Tuning a minibinder against TerB

The target is the tellurite resistance protein TerB from Halomonas.

Target sequence: MIDSIQRFFNDFMVTEAGGKAATAPTLELATAALLFEVARADYHLDDSEVALLRDQLRRRFALEETDLDELLRLAREEAESAVDHYQFVSLVKEHFDYAQRCELVRMMWSLSLADGEQHHLEEHRIRRLAELLHVSHSDFIRAKLQVQEGTAD

Starting binder sequence: SEEERERRSERRFNRRLLYIKAYKLKRLLEKAERSGGPSEEEEREMERTVARMRELMREIRALQ

In silico complex, binder last:
């Protein structure tokens, strides 16, 4: 059984993927893993934050619920186990234009501010990630204000 | 045309989903290698993943 699965995977890598799938996590996984990076130190999101993250990923990638559950599980594992998240940042920078990277920063603010409170540690993480994503400081602040105005309504 | 754009969009979506499944299968195979082989449950999960990947590959070809 395992031998045939291994042969299928090897054949997939050679014939269907052309090598690119073998070298990188997907954009979907990288995006989700970076959003988990904003979470508190134990990578714990409360139920409201998980629901918001699911909704953002569903709209962004149009995934069915079972595939979305799988993506979230994989992304949490990657965020918890990764020694260096630079590979995810590189993937996002390569595939997202500036406006999309600003939107990702806005999604991070949405998660951090979901309970209506500001969290200093999460703010530092968002700022660091925005710098790595080459999002300007002014757009980092604008994204925060946009989220706060949306929650005030 | 709009029909052509929709086919390209659906093909791209299915390909992205296919690669998520491929990443999952890679991680499952890596875990099995480290542990000296998969459990029965892990092997069934691998088989379900392969079946889904085969389905997606067929769908992508049908959209070309």
């Amino acid at each position: 059984m395992i031998d045939s699965i291994q042969r299928f995977f090897n054949d997939f890598m050679v014939t269907e993927a052309g090598g690119k799938a073998a070298t990188a996590p997907t954009l979907e996984l990288a995006t989700a893993a970076l959003l988990f990076e904003v979470a508190r130190a134990d990578y714990h999101l409360d139920d409201s934050e998980v629901a918001l993250l699911r909704d953002q990923l569903r709209r962004r990638f149009a995934l069915e619920e079972t595939d979305l559950d799988e993506l979230l599980r994989l992304a949490r594992e990657e965020a918890e186990s990764a020694v260096d998240h630079y590979q995810f940042v590189s993937l996002v920078k390569e595939h997202f234009d500036y406006a999309q990277r600003c939107e990702l920063v806005r999604m991070m603010w949405s998660l951090s501010l979901a309970d209506g409170e500001q969290h200093h540690l999460e703010e530092h993480r968002i700022r660091r990630l925005a710098e790595l994503l080459h999002v300007s400081h002014s757009d980092f602040i604008r994204a925060k204000l946009q989220v706060q105005e949306g929650t005030a309504d | 045309s709009e029909e052509e754009r929709e086919r390209r969009s659906e093909r791209r979506f299915n390909r992205r989903l296919l690669y998520i499944k491929a990443y999952k299968l890679k991680r499952l195979l890596e875990k099995a290698e480290r542990s000296g082989g998969p459990s029965e449950e892990e092997e069934r999960e691998m088989e379900r993943t392969v079946a889904r990947m085969r389905e997606l590959m067929r769908e992508i070809r049908a959209l070309q």

The structures and effects described here are computed by a model, so they are plausible predictions that no measurement has confirmed.

The first round swaps binder Phe13, which rests against target Ala62 and Leu63 from the binder's first helix. With Phe13Arg, is predicted binding tightened or loosened? Seemingly neither, so the starting sequence remains the working design. Arg13 only grazes target Ala62, and binder Tyr19 shifts from target Ala21 to Ala17. The phenylalanine's packing on this target loop appears dispensable.

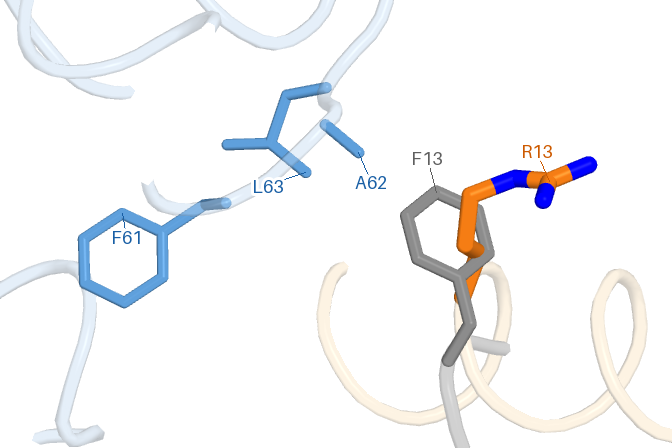
Phe13Arg beside target Phe61, Ala62 and Leu63, with the old side chain in gray, the new one in orange and target residues in blue. Dashes in these pictures mark polar contacts in a single prediction; the discussion ignores those that don't recur across predictions.

Binder Glu59, on the second helix, has no lasting contact with the target. Is Glu59Arg a help, a hindrance, or neither? Neither, really, in the prediction, and the swap is dropped. Arg59 finds no steady partner either, although binder Tyr19 gains a hydrogen bond to the backbone of target Glu16.

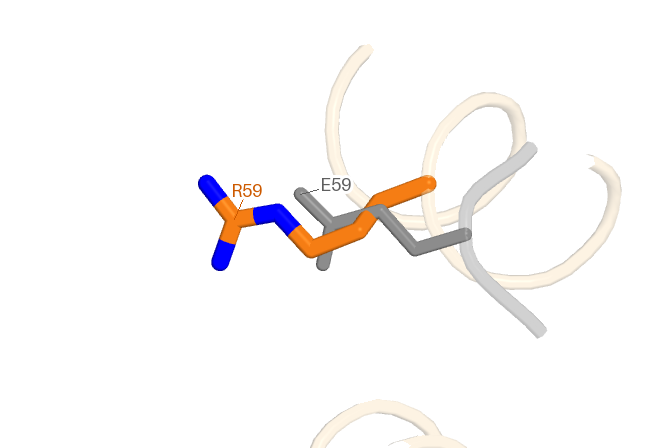
Glu59Arg, with no target residue near enough to draw.

Binder Leu18 lies against target Phe12, binder Lys21 forms salt bridges with target Asp67 and Glu70, and binder Val50 meets target Ile5 and Phe8. What's the likely effect of Leu18Phe, Lys21His and Val50Leu together? Likely a large loss in predicted binding, and none is kept. The model cannot place this variant reliably, so there are no contacts to explain the loss. Crowding from larger hydrophobic side chains is one possibility.

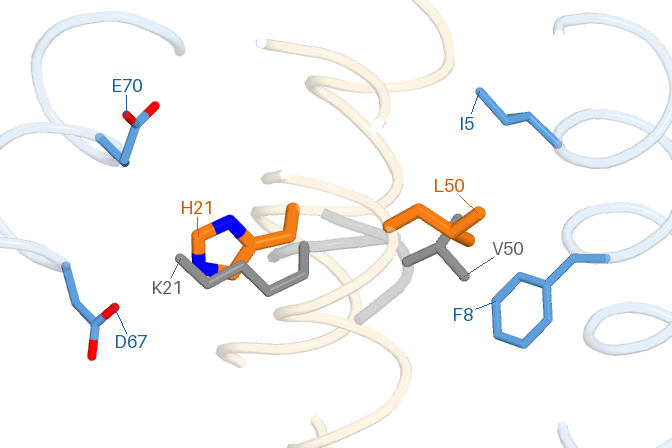
Lys21His and Val50Leu with target Ile5, Phe8, Asp67 and Glu70.

Binder Glu47, on the second helix, just brushes target Met1 and Ile5. Any binding penalty from Glu47Leu? None is predicted, and no bonus either, so Glu47 stays. Leucine settles against those hydrophobic residues, but binder Val50 loses touch with target Ile5, so the swap may simply trade one contact for another.

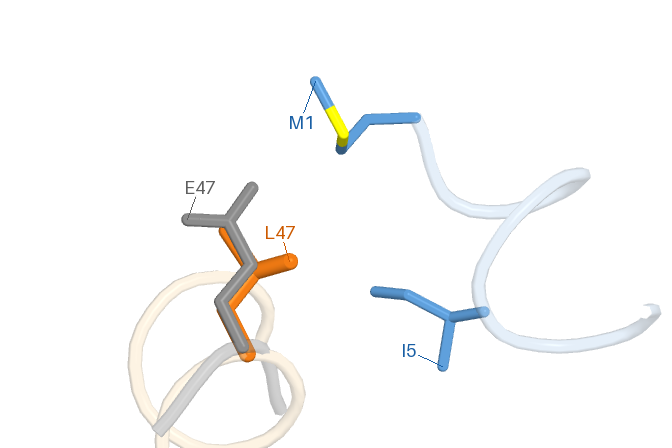
Glu47Leu with target Met1 and Ile5.

The next round changes binder Phe13, beside target Ala62 and Leu63; binder Lys21, paired with target Asp67 and Glu70; and the unengaged binder Glu59. With Phe13His, Lys21Trp and Glu59Arg, is binding tightened or loosened? Tightened, by the look of the prediction, and all three enter the working design.

His13 hydrogen-bonds to the backbone of target Ala62. Trp21 lies across target Thr66 and Glu70 and hydrogen-bonds to Asp67, while Arg59 forms a salt bridge with target Glu64. Binder Arg52 now pairs with target Glu64 and Asp67, and binder Ile20 reaches target Leu71, though binder Tyr19 and Met57 let go of target Ala21 and Phe12, respectively. A better fit along this acidic stretch may explain the gain, but no single swap can take the credit.

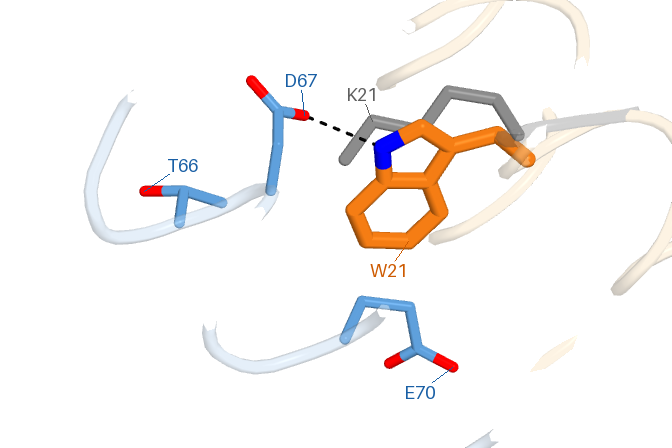
Lys21Trp with target Thr66, Asp67 and Glu70.

Binder Tyr23 nestles among target Ala24, Pro25, Leu29 and Glu78. Binder Lys24 pairs with target Glu70 and leans on Leu74, and Pro38, in the binder's loop, touches target Ile2. What is your verdict on Tyr23Phe, Lys24Pro and Pro38Arg: help, hindrance, or neither? A large predicted hindrance, and the set is discarded. Arg38 pairs with target Asp3, but Phe23 loses target Glu78 and Pro24 loses target Glu70. The hydrogen bonds from binder His13 and Trp21 also vanish. Proline may distort the first helix, though this round does not isolate it.

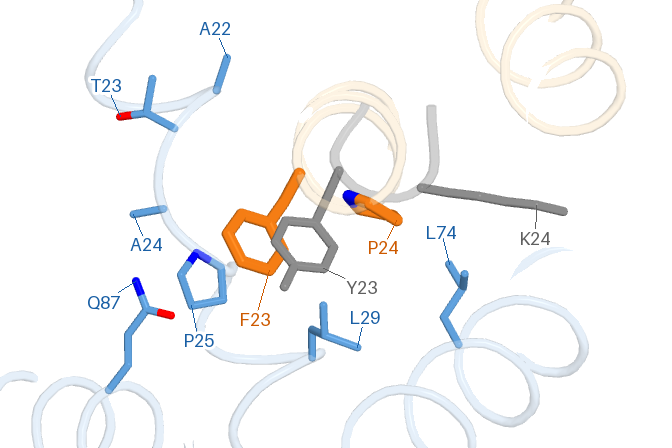
Tyr23Phe and Lys24Pro with target residues including Ala24, Pro25, Leu29 and Leu74.

Binder Pro38, the loop residue against target Ile2, now changes alone. What's the likely effect of Pro38Ala? Likely no real change in computed binding, so proline stays. Alanine keeps the contact, and binder Glu43 replaces binder Met46 against target Ile2. The proline ring seems unnecessary here.

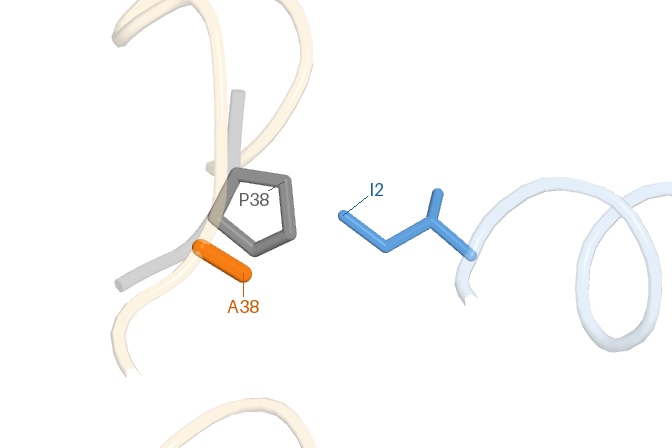
Pro38Ala with target Ile2.

Binder Tyr23 sits by target Pro25 and its neighbors, binder Arg27 forms salt bridges with target Glu78 and Asp84, and binder Leu29 touches target Gln6 and Phe9. Any binding penalty from Tyr23Phe, Arg27Ser and Leu29Phe? Yes, a predicted penalty, and the working design stands. Phe23 keeps the tyrosine's packing and Phe29 adds target Ile5, but Ser27 scarcely reaches target Glu78. The missing salt bridges are a plausible cause, although the other swaps may contribute.

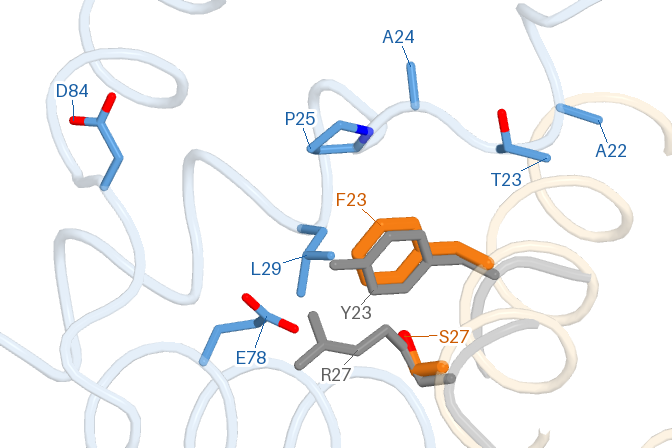
Tyr23Phe and Arg27Ser with target residues including Pro25, Leu29, Glu78 and Asp84.

Binder Trp21 covers target Thr66 and Glu70 and hydrogen-bonds to Asp67. With Trp21Tyr, is modelled binding tightened or loosened? Seemingly neither, and tryptophan is retained. Tyrosine preserves the bond to target Asp67 and the packing against Glu70, while the Thr66 contact and binder Arg59's salt bridge lapse. Either aromatic ring seems to serve, perhaps because each carries a hydrogen-bond donor.

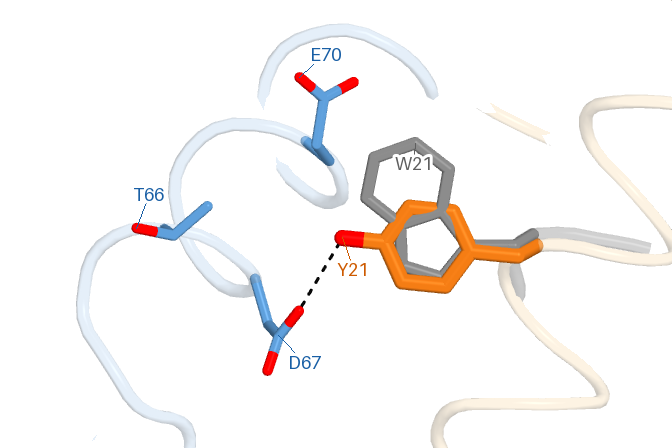
Trp21Tyr with target Thr66, Asp67 and Glu70.

The ring of binder Tyr23 fits against target Ala24, Pro25, Leu29 and Glu78. Would you call Tyr23Arg a help, a hindrance, or neither? A severe hindrance to predicted binding, so tyrosine stays. Arginine forms salt bridges with target Glu78 and Asp84, hydrogen-bonds to the Thr23 backbone, and touches Pro25, Leu29 and Leu74. Meanwhile binder His13 and Ile20 lose their packing against target Ala62 and Glu28, respectively. The contacts alone hardly explain so large a loss, but this partly hydrophobic site may prefer a ring to a charge.

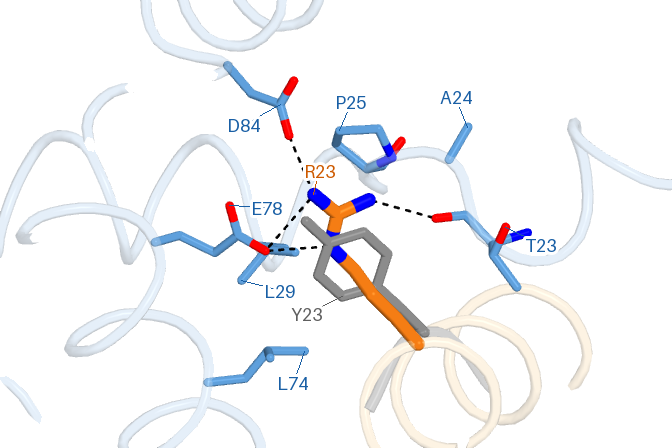
Tyr23Arg with target Thr23, Ala24, Pro25, Leu29, Leu74, Glu78 and Asp84.

Binder Arg15 pairs with target Glu16, binder Leu56 skims target Asp67, and binder Arg59 pairs with target Glu64. What's the likely effect of Arg15Ala, Leu56Tyr and Arg59Tyr? Likely a loss in modelled binding, and the swaps are set aside. Tyr56 hydrogen-bonds to target Asp67, but Ala15 and Tyr59 have no steady partners, and binder Arg52 also releases target Glu64. The new hydrogen bond probably cannot repay the lost charge pairing.

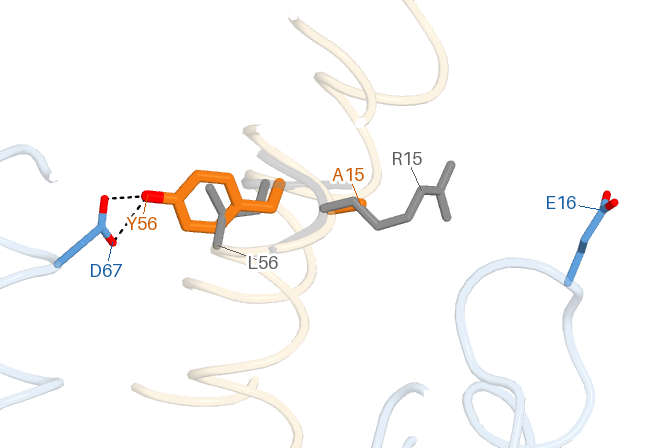
Leu56Tyr and Arg15Ala with target Glu16 and Asp67.

Along the first helix, binder Leu17 touches target Asp67, binder Lys26 lies against target Phe9 and Thr23, and binder Arg27 pairs with target Glu78 and Asp84. Any binding penalty from Leu17Gln, Lys26Phe and Arg27Tyr? Yes, a heavy one is predicted, and nothing is carried forward. No trustworthy arrangement of the complex emerges, so the cause is uncertain. Removing positive charges and a hydrophobic side chain together may take away too much of this helix's grip.

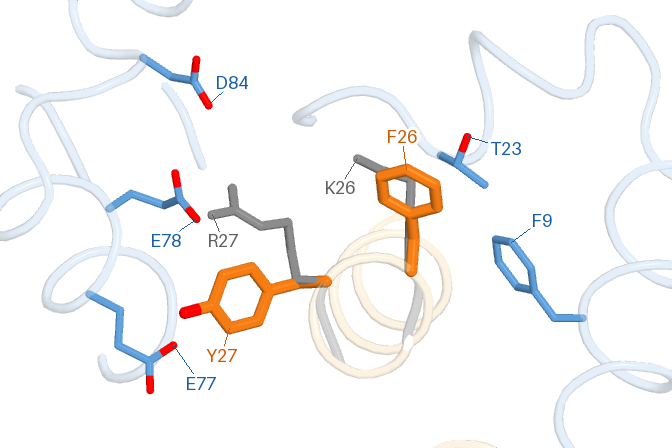
Lys26Phe and Arg27Tyr, laid onto the earlier design's pose, with target Phe9, Thr23, Glu77, Glu78 and Asp84.

Binder Met46, on the second helix, rests on target Ile2 and Ile5. With Met46Asn, is binding tightened or loosened? Seemingly neither, as computed, and methionine remains. Asparagine keeps only target Ile5, which suggests that reaching target Ile2 from this position matters little.

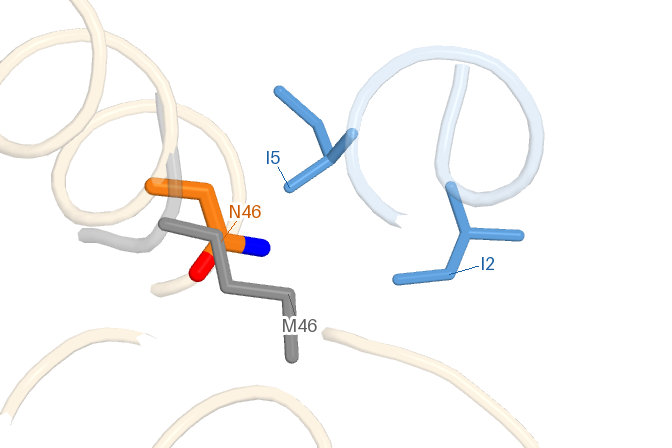
Met46Asn with target Ile2 and Ile5.

Salt bridges link binder Arg15 to target Glu16, binder Arg27 to target Glu78 and Asp84, and binder Arg52 to target Glu64 and Asp67. Are Arg15Gln, Arg27Pro and Arg52Tyr together a help, a hindrance, or neither? A hindrance, the model predicts, so the arginines stay. Gln15 and Pro27 make no lasting contact, Tyr52 offers only a hydrogen bond to target Asp67, and binder Arg59 parts from target Glu64. Poorer charge matching is again a reasonable explanation, possibly compounded by proline in a helix.

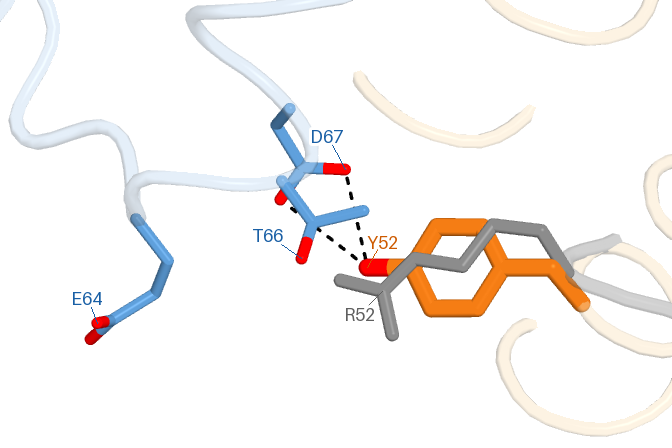
Arg52Tyr with target Glu64, Thr66 and Asp67.

Binder Lys24 lies along target Glu70 and Leu74 and forms a salt bridge with Glu70, but it also sits near the positive charge of target Arg73. What's the likely effect of Lys24Met? Likely a large loss in predicted binding, and lysine is kept. Methionine makes only glancing contact with those residues, and binder Arg15, Lys26 and Met57 lose contacts elsewhere. The attraction to target Glu70 appears to outweigh any repulsion from Arg73, and it may help seat the whole helix.

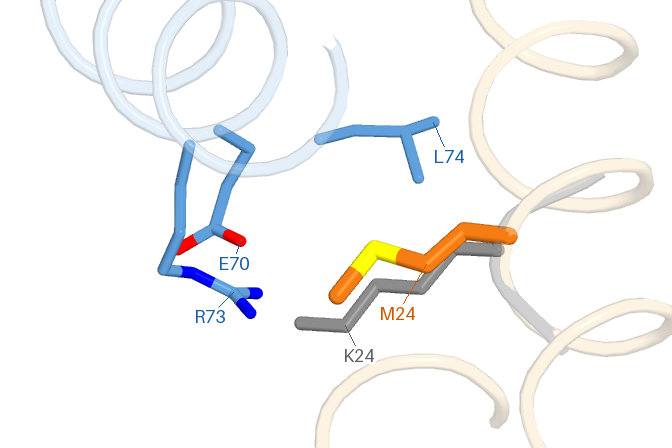
Lys24Met with target Glu70, Arg73 and Leu74.

Binder Leu56, on the second helix, hardly reaches target Asp67. Any binding penalty from Leu56Arg? Yes, a computed penalty, so leucine stays. Arg56 gains a salt bridge with target Asp67, as does binder Arg52 with target Glu70. However, binder Trp21 loses its hydrogen bond to target Asp67, and binder His13 and Lys24 lose some packing. The added arginine may compete for an acidic patch that is already well served.

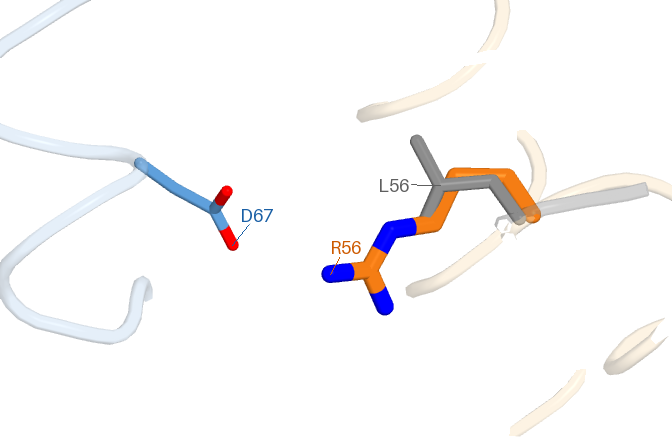
Leu56Arg with target Asp67.

Binder Leu17, on the first helix, leans on target Asp67. With Leu17Ile, is binding tightened or loosened? Tightened, going by the prediction, and the swap joins the working design. Isoleucine keeps target Asp67 and also reaches Leu63, while binder Glu45 loses a salt bridge with target Arg73. Branching closer to the backbone probably puts its hydrophobic surface where target Leu63 can meet it.

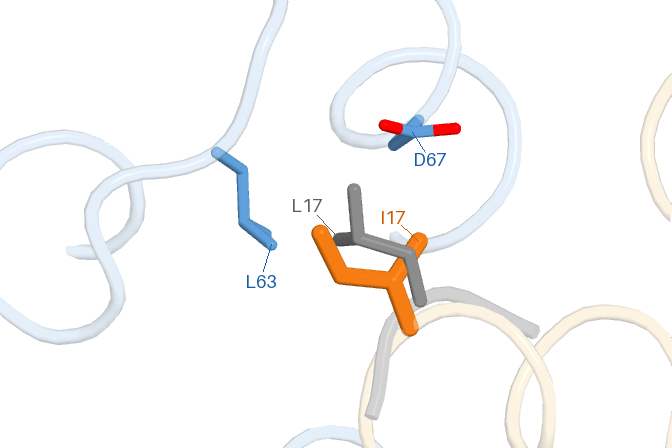
Leu17Ile with target Leu63 and Asp67.

The best design overall carries Phe13His, Leu17Ile, Lys21Trp and Glu59Arg. It is predicted to bind far better than the starting binder, and its interface is modelled with confidence.

Final binder sequence: SEEERERRSERRHNRRILYIWAYKLKRLLEKAERSGGPSEEEEREMERTVARMRELMRRIRALQ

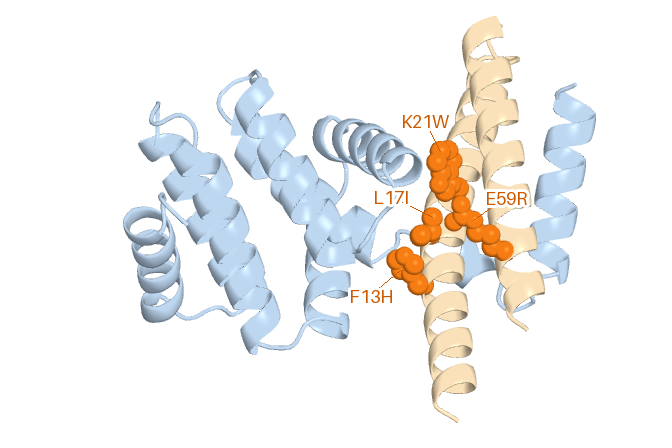
The whole final complex, with the target in pale blue, the binder in pale orange and the side chains that differ from the start as orange spheres.

Against TerB, the predictions favor a binder whose first helix carries much of the interface. The clearest preferences are for binder Tyr23, whose ring sits against target Pro25 and Leu29, and binder Lys24, whose charge meets target Glu70. Position 17 does better with isoleucine than leucine, and position 21 accepts tryptophan or tyrosine, each donating a hydrogen bond to target Asp67. Combined swaps also support arginines at binder positions 15, 27, 52 and 59, facing the target's acidic side chains, though their separate contributions are unresolved, as is that of binder His13.

Hydrophobic binder residues, including Leu18, Leu25, Val50 and Met53, cover the target helix bearing Ile5, Phe8, Phe9 and Phe12, while binder positions 38, 46 and 47 nearby tolerate the single swaps tried. The predictions disfavor arginine at binder positions 23 and 56 despite the salt bridges it adds, and they disfavor giving up the charge at 24. More tentatively, they argue against proline in the first helix and against extra bulk at binder positions 18 and 50.